Interviewer: What is the target?

Designer: The sulfur carrier subunit of molybdopterin synthase from Nesterenkonia, possibly just one domain of it. The structures and binding effects here all come from a model, so none is an experimental finding.

Interviewer: The target sequence is: MSEHETRAVTVRLYAAAAEAAGTHELTVAVDQHPLPLTQLLEELSGRSRELARVCGQSSCLVNGTRTRAEAGTVRPGDIVDVLPPFAGG

The starting binder, a 93-residue miniprotein, is: MSRRELKREAKRELEELERLARERGFERFARKAEKALRYVERKEEPNYRKLLKIIATAIRLAERGLEEGVEVIFEQGKESFGDDEVIREIIRQ

Where is the site?

Designer: It spans target strand residues including R12, Y14, S59, L61, D81 and L83, the loop from G64 to R66, and the tail from P84 to G89. The binder faces it with helices 3 and 4.

Interviewer: How does I54M/R60F/G69R look for binding?

Designer: Very poor; predicted binding deteriorates sharply, with no reliable bound structure. In the parent sequence, helix 3 residues I54 and R60 lie against target F86 and Y14 respectively, while G69 in helix 4 grazes target L61 and L83. Arginine may crowd that greasy patch, but any of the changes could be responsible.

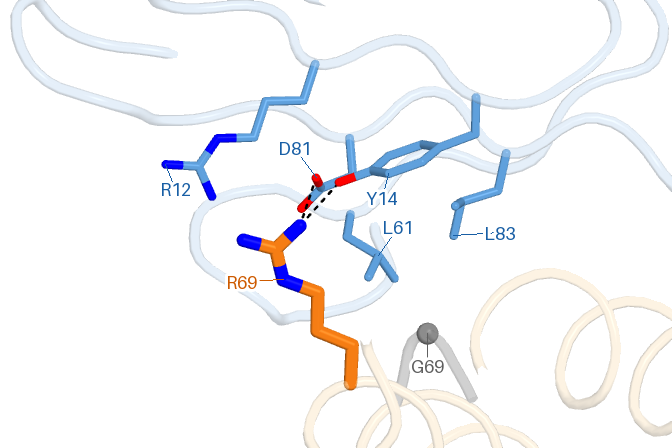
G69R near target Y14, L61 and L83, with the old side chain gray, the new one orange and target residues blue. Each close-up shows one of several predicted models, with close polar atoms joined by dashes; some don't hold up in repeat predictions, and the text doesn't count them.

Interviewer: Any binding penalty from K50M/L66R/E75D?

Designer: Yes, a predicted penalty. Binder M50 gains contact with target F86 and G88. R66, in the binder's loop between the two helices, keeps leucine's contact with target L61 and pairs with target D81, but sits near the like-charged target R12. The shorter D75 loses the salt bridge to target R66. Those costs may outweigh the gains.

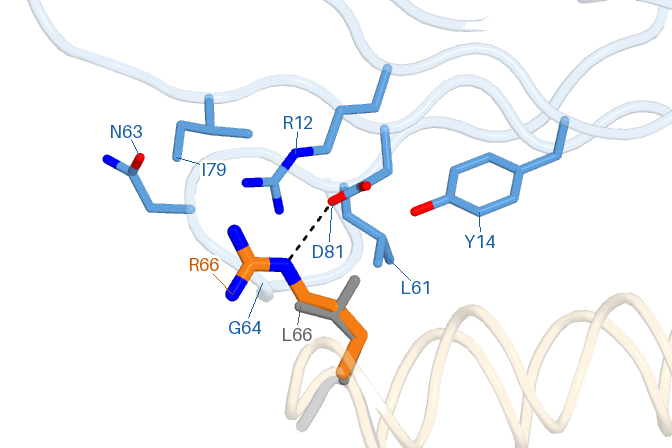
L66R with target R12, L61, G64 and D81.

Interviewer: What would you expect if L61A/R64G/E68R were tested against the target?

Designer: Much weaker binding, likely; the model cannot place this mutant convincingly. Binder L61 covered target Y14 and L83, and binder R64 hydrogen-bonded to Y14, so trimming both probably strips the interface. Binder E68 hydrogen-bonded to the backbone of target R66, which arginine might instead repel.

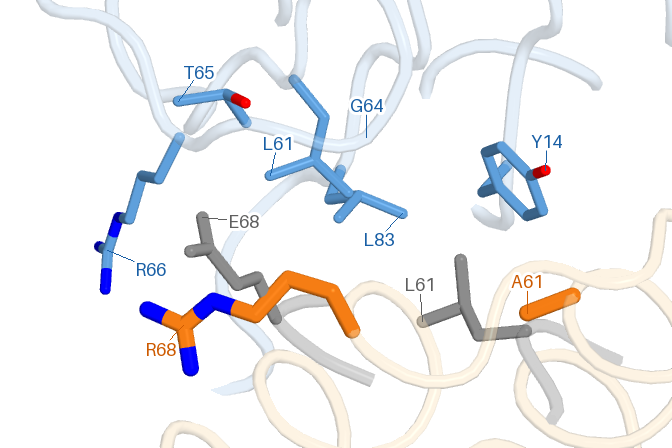
E68R and L61A with target Y14, T65, R66 and L83.

Interviewer: How does R60F/E68Q/G69M look?

Designer: Very poor, with a steep predicted decline and no trustworthy docking. The mutant alters the binder's contacts with target Y14 and the T65–R66 loop, and again adds bulk at G69. The culprit is unclear.

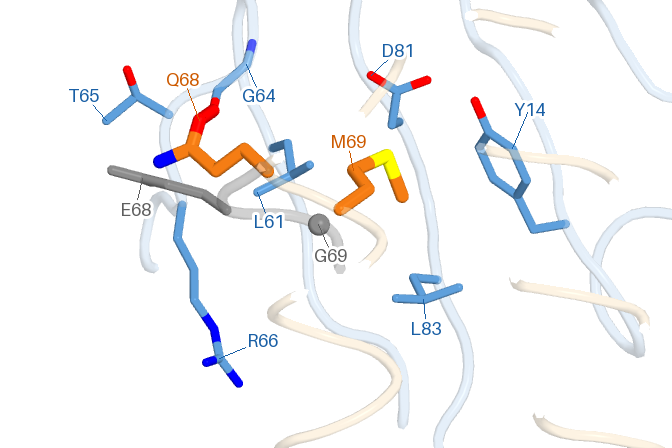
G69M and E68Q with target L61, T65, R66 and L83.

Interviewer: Any penalty from L66K/G69I/S80Q?

Designer: Yes, a large one in the prediction, and the binding geometry becomes uncertain. Binder L66 rested on target L61, and binder S80 hydrogen-bonded to the backbone of target F86. Lysine brings charge to the first contact, glutamine may overreach the second, and branched isoleucine may not fit where glycine did.

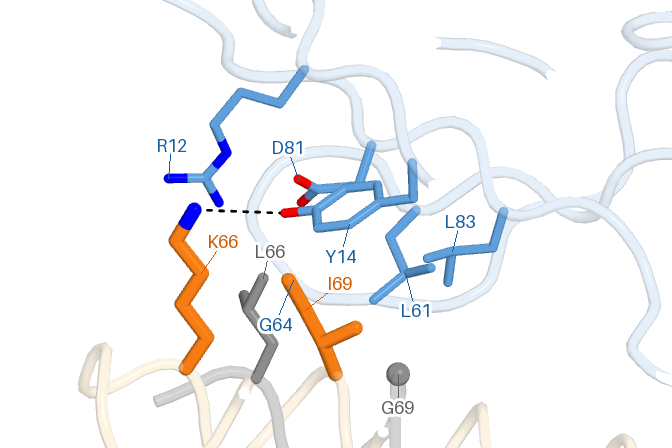
L66K and G69I with target R12, L61, D81 and L83.

Interviewer: What would you expect from L61F/G69A/Q76Y?

Designer: Far weaker binding, probably, again without a dependable complex. Binder L61 and G69 both face target L83, and enlarging them together could crowd it. Tyrosine also replaces binder Q76, which hydrogen-bonded to target S59 and touched P85.

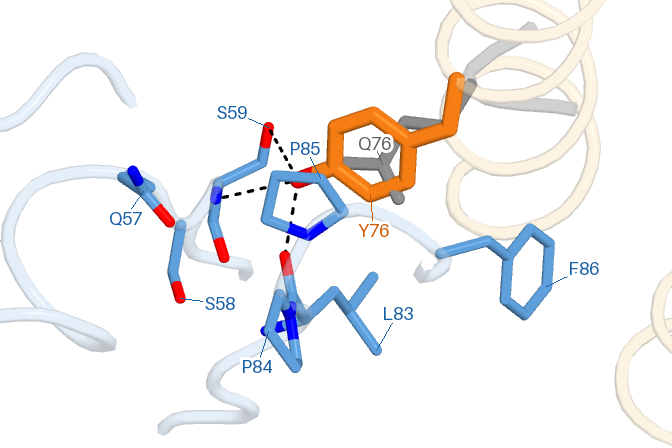
Q76Y with target S59, L83, P85 and F86.

Interviewer: How does E68Y/G69M/V72D look?

Designer: Poor; modelled binding deteriorates. Binder M69 does reach target L61, so a side chain can fit there, and Y68 trades the backbone bond at target R66 for one at G64. But D72 gives up valine's packing on target R66 and L83, and binder E75 loses its salt bridge. Aspartate probably suits that leucine's surroundings badly.

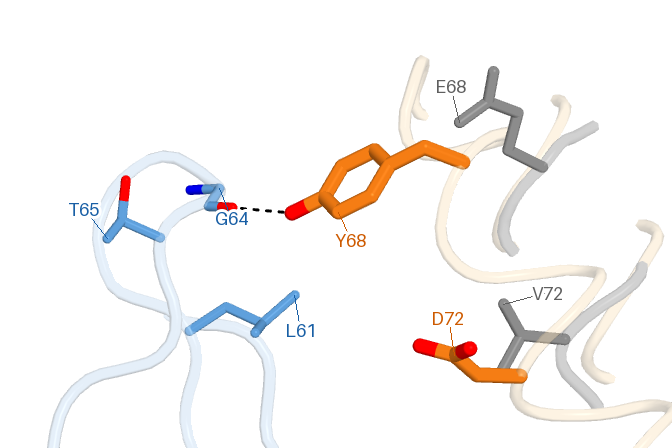
E68Y and V72D with target L61, G64 and T65, the old binder overlaid on the new pose.

Interviewer: Any penalty from N47E/F81Y?

Designer: None; it's a predicted bonus, and this mutant becomes the parent sequence. Both positions are in binder loops, and neither holds a steady contact before or after. Binder S80 even loses its bond to target F86, so the contacts don't explain the gain.

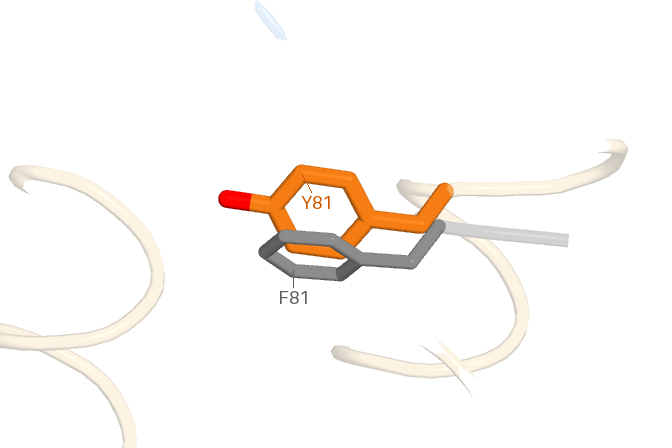
F81Y, with no target residue near enough to draw.

Interviewer: What would you expect from K53I/R60F/E68Y?

Designer: Much weaker binding, likely, with no credible placement. In the parent sequence, binder K53 lies on target F86 and forms a salt bridge with target E19, which isoleucine cannot do. The binder's contacts at target Y14 and R66 are altered too. R60F keeps appearing in large losses, though never alone.

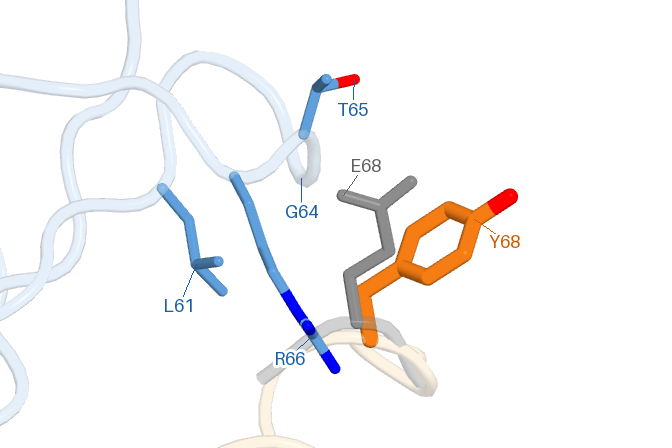
E68Y with target L61, G64, T65 and R66.

Interviewer: How does K50A/I54V/S80K look?

Designer: Poor, as predicted binding weakens. Binder position 50 has no steady contact either way, V54 still touches target F86, and K80 now leans on it too. Binder Q76, however, slips off target P85. The smaller valine may cover F86 less well, but that is a guess.

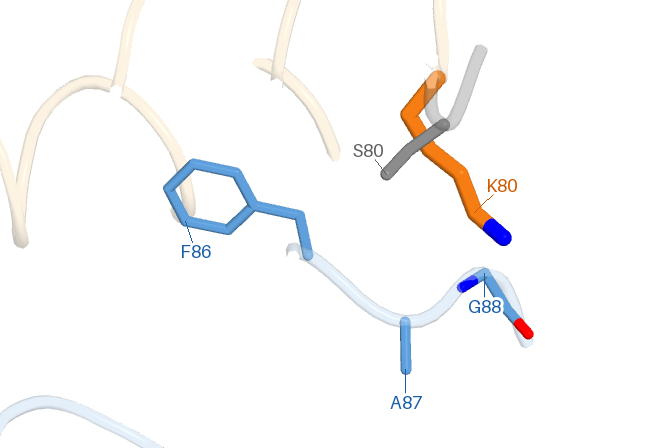
S80K with target F86, A87 and G88.

Interviewer: Any penalty from K50R/I73V/Q76I?

Designer: None; the model gives a bonus, and these changes are carried forward. Binder I76 gives up glutamine's hydrogen bonds to target S59 and L83, but nestles against L83, P85 and F86. Binder V73 touches L83 as well as F86, and R50 reaches target G89. Binder K53 and S80 also gain bonds to the tail's backbone. Nonpolar side chains plausibly suit this hydrophobic stretch, though the credit cannot be divided.

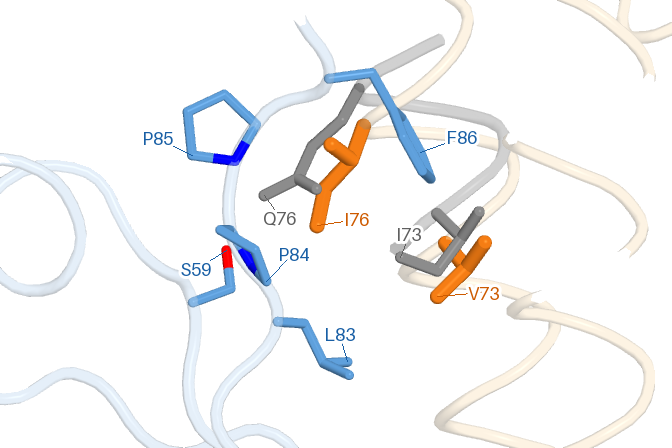
Q76I and I73V with target S59, L83, P85 and F86.

Interviewer: What would you expect from R4E/K53A?

Designer: Weaker binding, probably. Binder position 4, in helix 1, makes no steady contact. A53 still touches target F86 but lacks lysine's hydrogen bond to the A87 backbone, and binder R50 lets go of G89. Binder R64 gains a salt bridge to target D81, which apparently doesn't offset a looser hold on the tail.

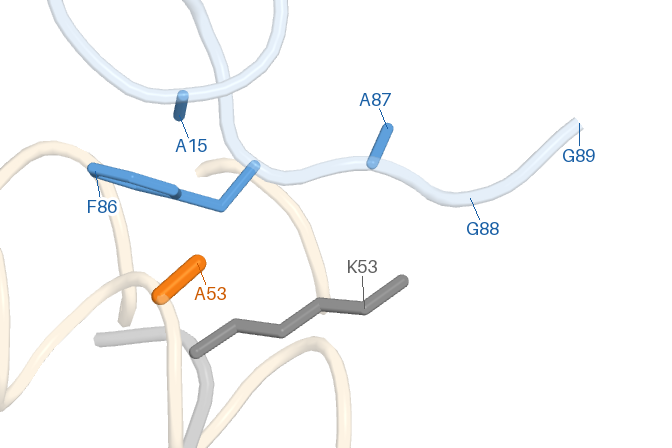
K53A with target F86, A87, G88 and G89.

Interviewer: How does L61F/L66I/E75T look?

Designer: Very poor; computed binding falls a long way. Binder F61 touches more than leucine did, adding target L61 and D81, and binder I66 meets target G64. But T75 loses the salt bridge to target R66, and binder R50 and Y81 lose contacts with the tail, which Y81 grips in the current parent sequence. The larger ring may shift the whole binder.

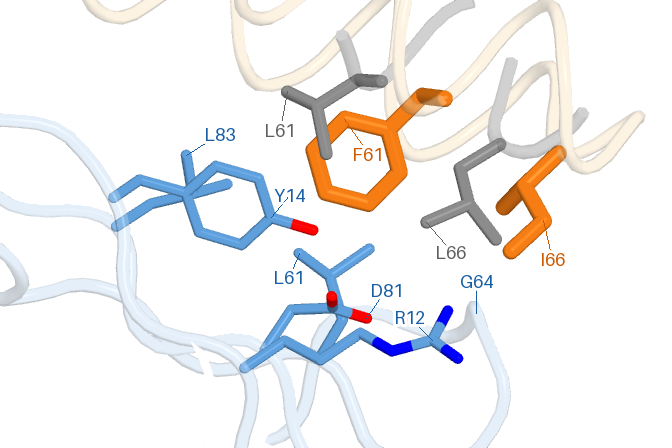
L61F and L66I with target Y14, L61, G64, D81 and L83.

Interviewer: Any penalty from L66R/I76A/Y81F?

Designer: Yes, a heavy predicted penalty. Binder R66 again pairs with target D81 while sitting near R12. A76 only brushes target F86, where isoleucine covered L83, P85 and F86. Binder F81 loses tyrosine's packing and its hydrogen bonds to the backbone of target A87 and G88. Two holds on the tail vanish together, which probably explains much of the drop.

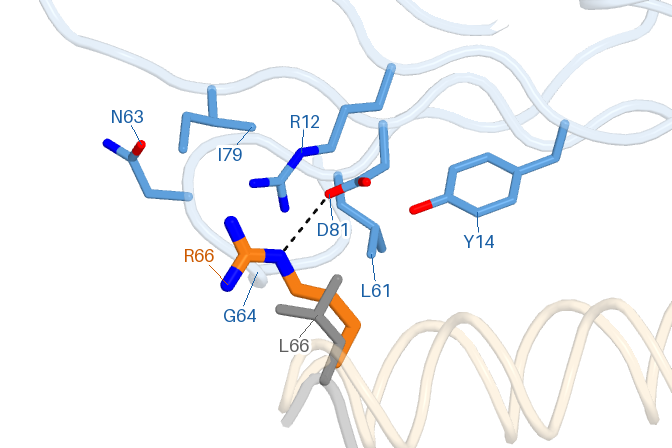
L66R with target R12, L61, G64 and D81.

Interviewer: What would you expect from E68D/Y81S?

Designer: Weaker binding, likely. Binder D68 loses glutamate's packing on target T65 and R66 and its backbone hydrogen bond, presumably for lack of reach. Binder S81 keeps a hydroxyl but no steady hold on the tail. Binder L61 and V72 also come away from target L83.

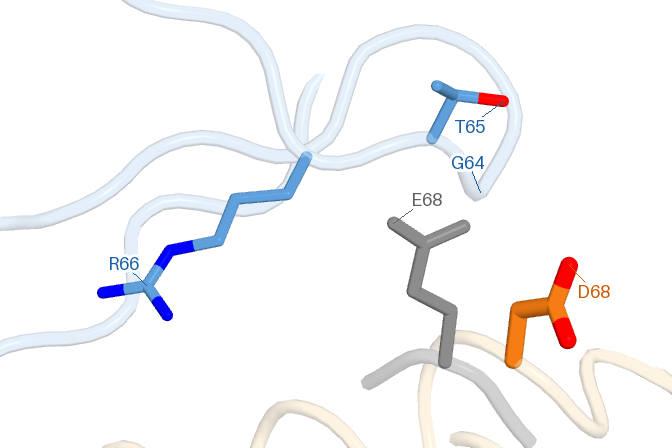
E68D with target G64, T65 and R66.

Interviewer: How does F26W/I55V/R60E look?

Designer: Promising: predicted binding improves, making this the new parent sequence. Binder positions 26 and 55 have no steady target contact before or after. Binder E60 stays on target Y14 but loses arginine's hydrogen bond to H24, while binder L66 regains target L61. Less positive charge on a helix facing target R12 might help, as might changed packing within the binder; the contacts leave it open.

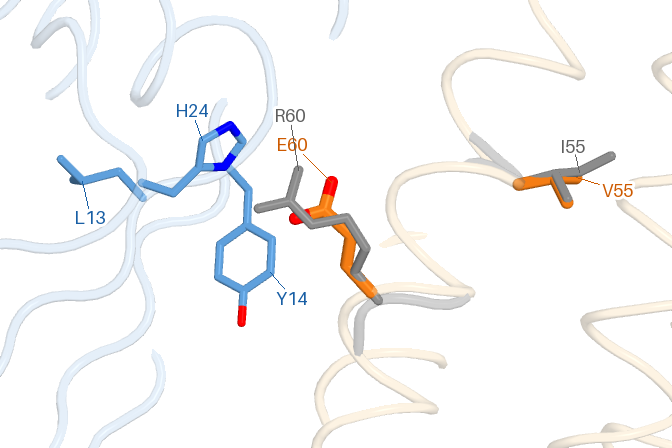
R60E and I55V with target L13, Y14 and H24.

Interviewer: Any penalty from K43L/P46V/K53A?

Designer: Yes, the model predicts one. Binder loop positions 43 and 46 make no steady contact either way. A53 again keeps target F86 but loses the bond to A87, and binder L66 leaves target L61. The repeat suggests that lysine matters, although K53A is never isolated.

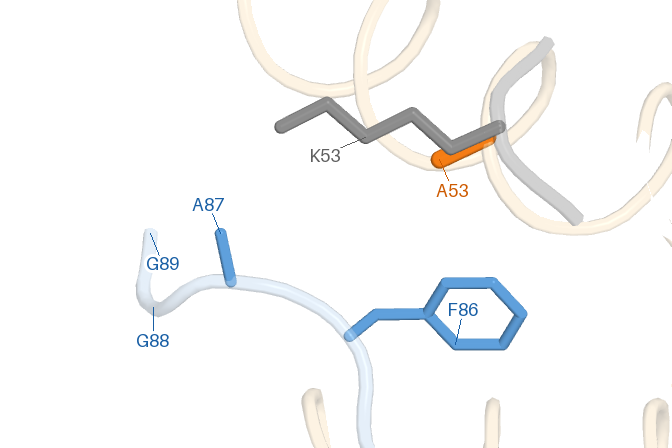
K53A with target F86, A87, G88 and G89.

Interviewer: Which design is best overall?

Designer: The one combining N47E/F81Y, K50R/I73V/Q76I and F26W/I55V/R60E. It is predicted to bind far better than the start, with a confidently modelled interface.

Its sequence is: MSRRELKREAKRELEELERLARERGWERFARKAEKALRYVERKEEPEYRRLLKIVATAIELAERGLEEGVEVVFEIGKESYGDDEVIREIIRQ

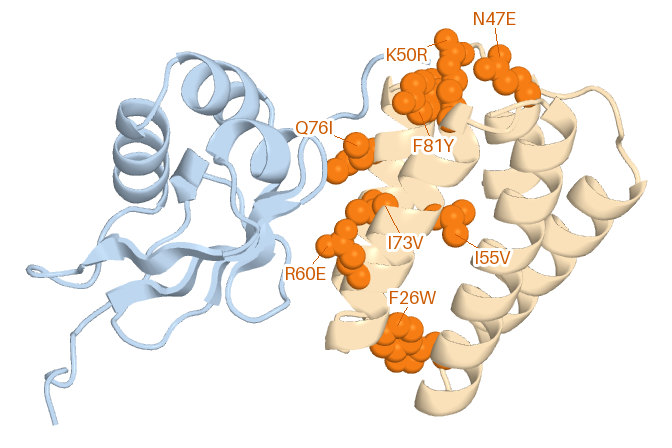
The final complex, with the target pale blue, the binder pale orange and side chains that differ from the start as orange spheres.

Interviewer: So what does this target want from a binder?

Designer: The predictions favor a hydrophobic center around target Y14, L83, P85 and F86, covered by moderately sized binder residues: I54, T57, L61, V72, V73 and I76. They also favor side chains that hydrogen-bond to the tail's backbone, supplied by binder R49, K53, S80 and Y81, with R50 lying alongside. Target R66 suits long acidic partners, binder E68 at its backbone and E75 at its charge, while binder E60 and R64 meet target Y14.

Since changes always come in groups, the cautions are inferences. The predictions favor keeping binder G69, and avoiding phenylalanine at binder 60 or 61, positive charge at 66, aspartate at 72, and shorter side chains at 53, 68, 75, 76 or 81.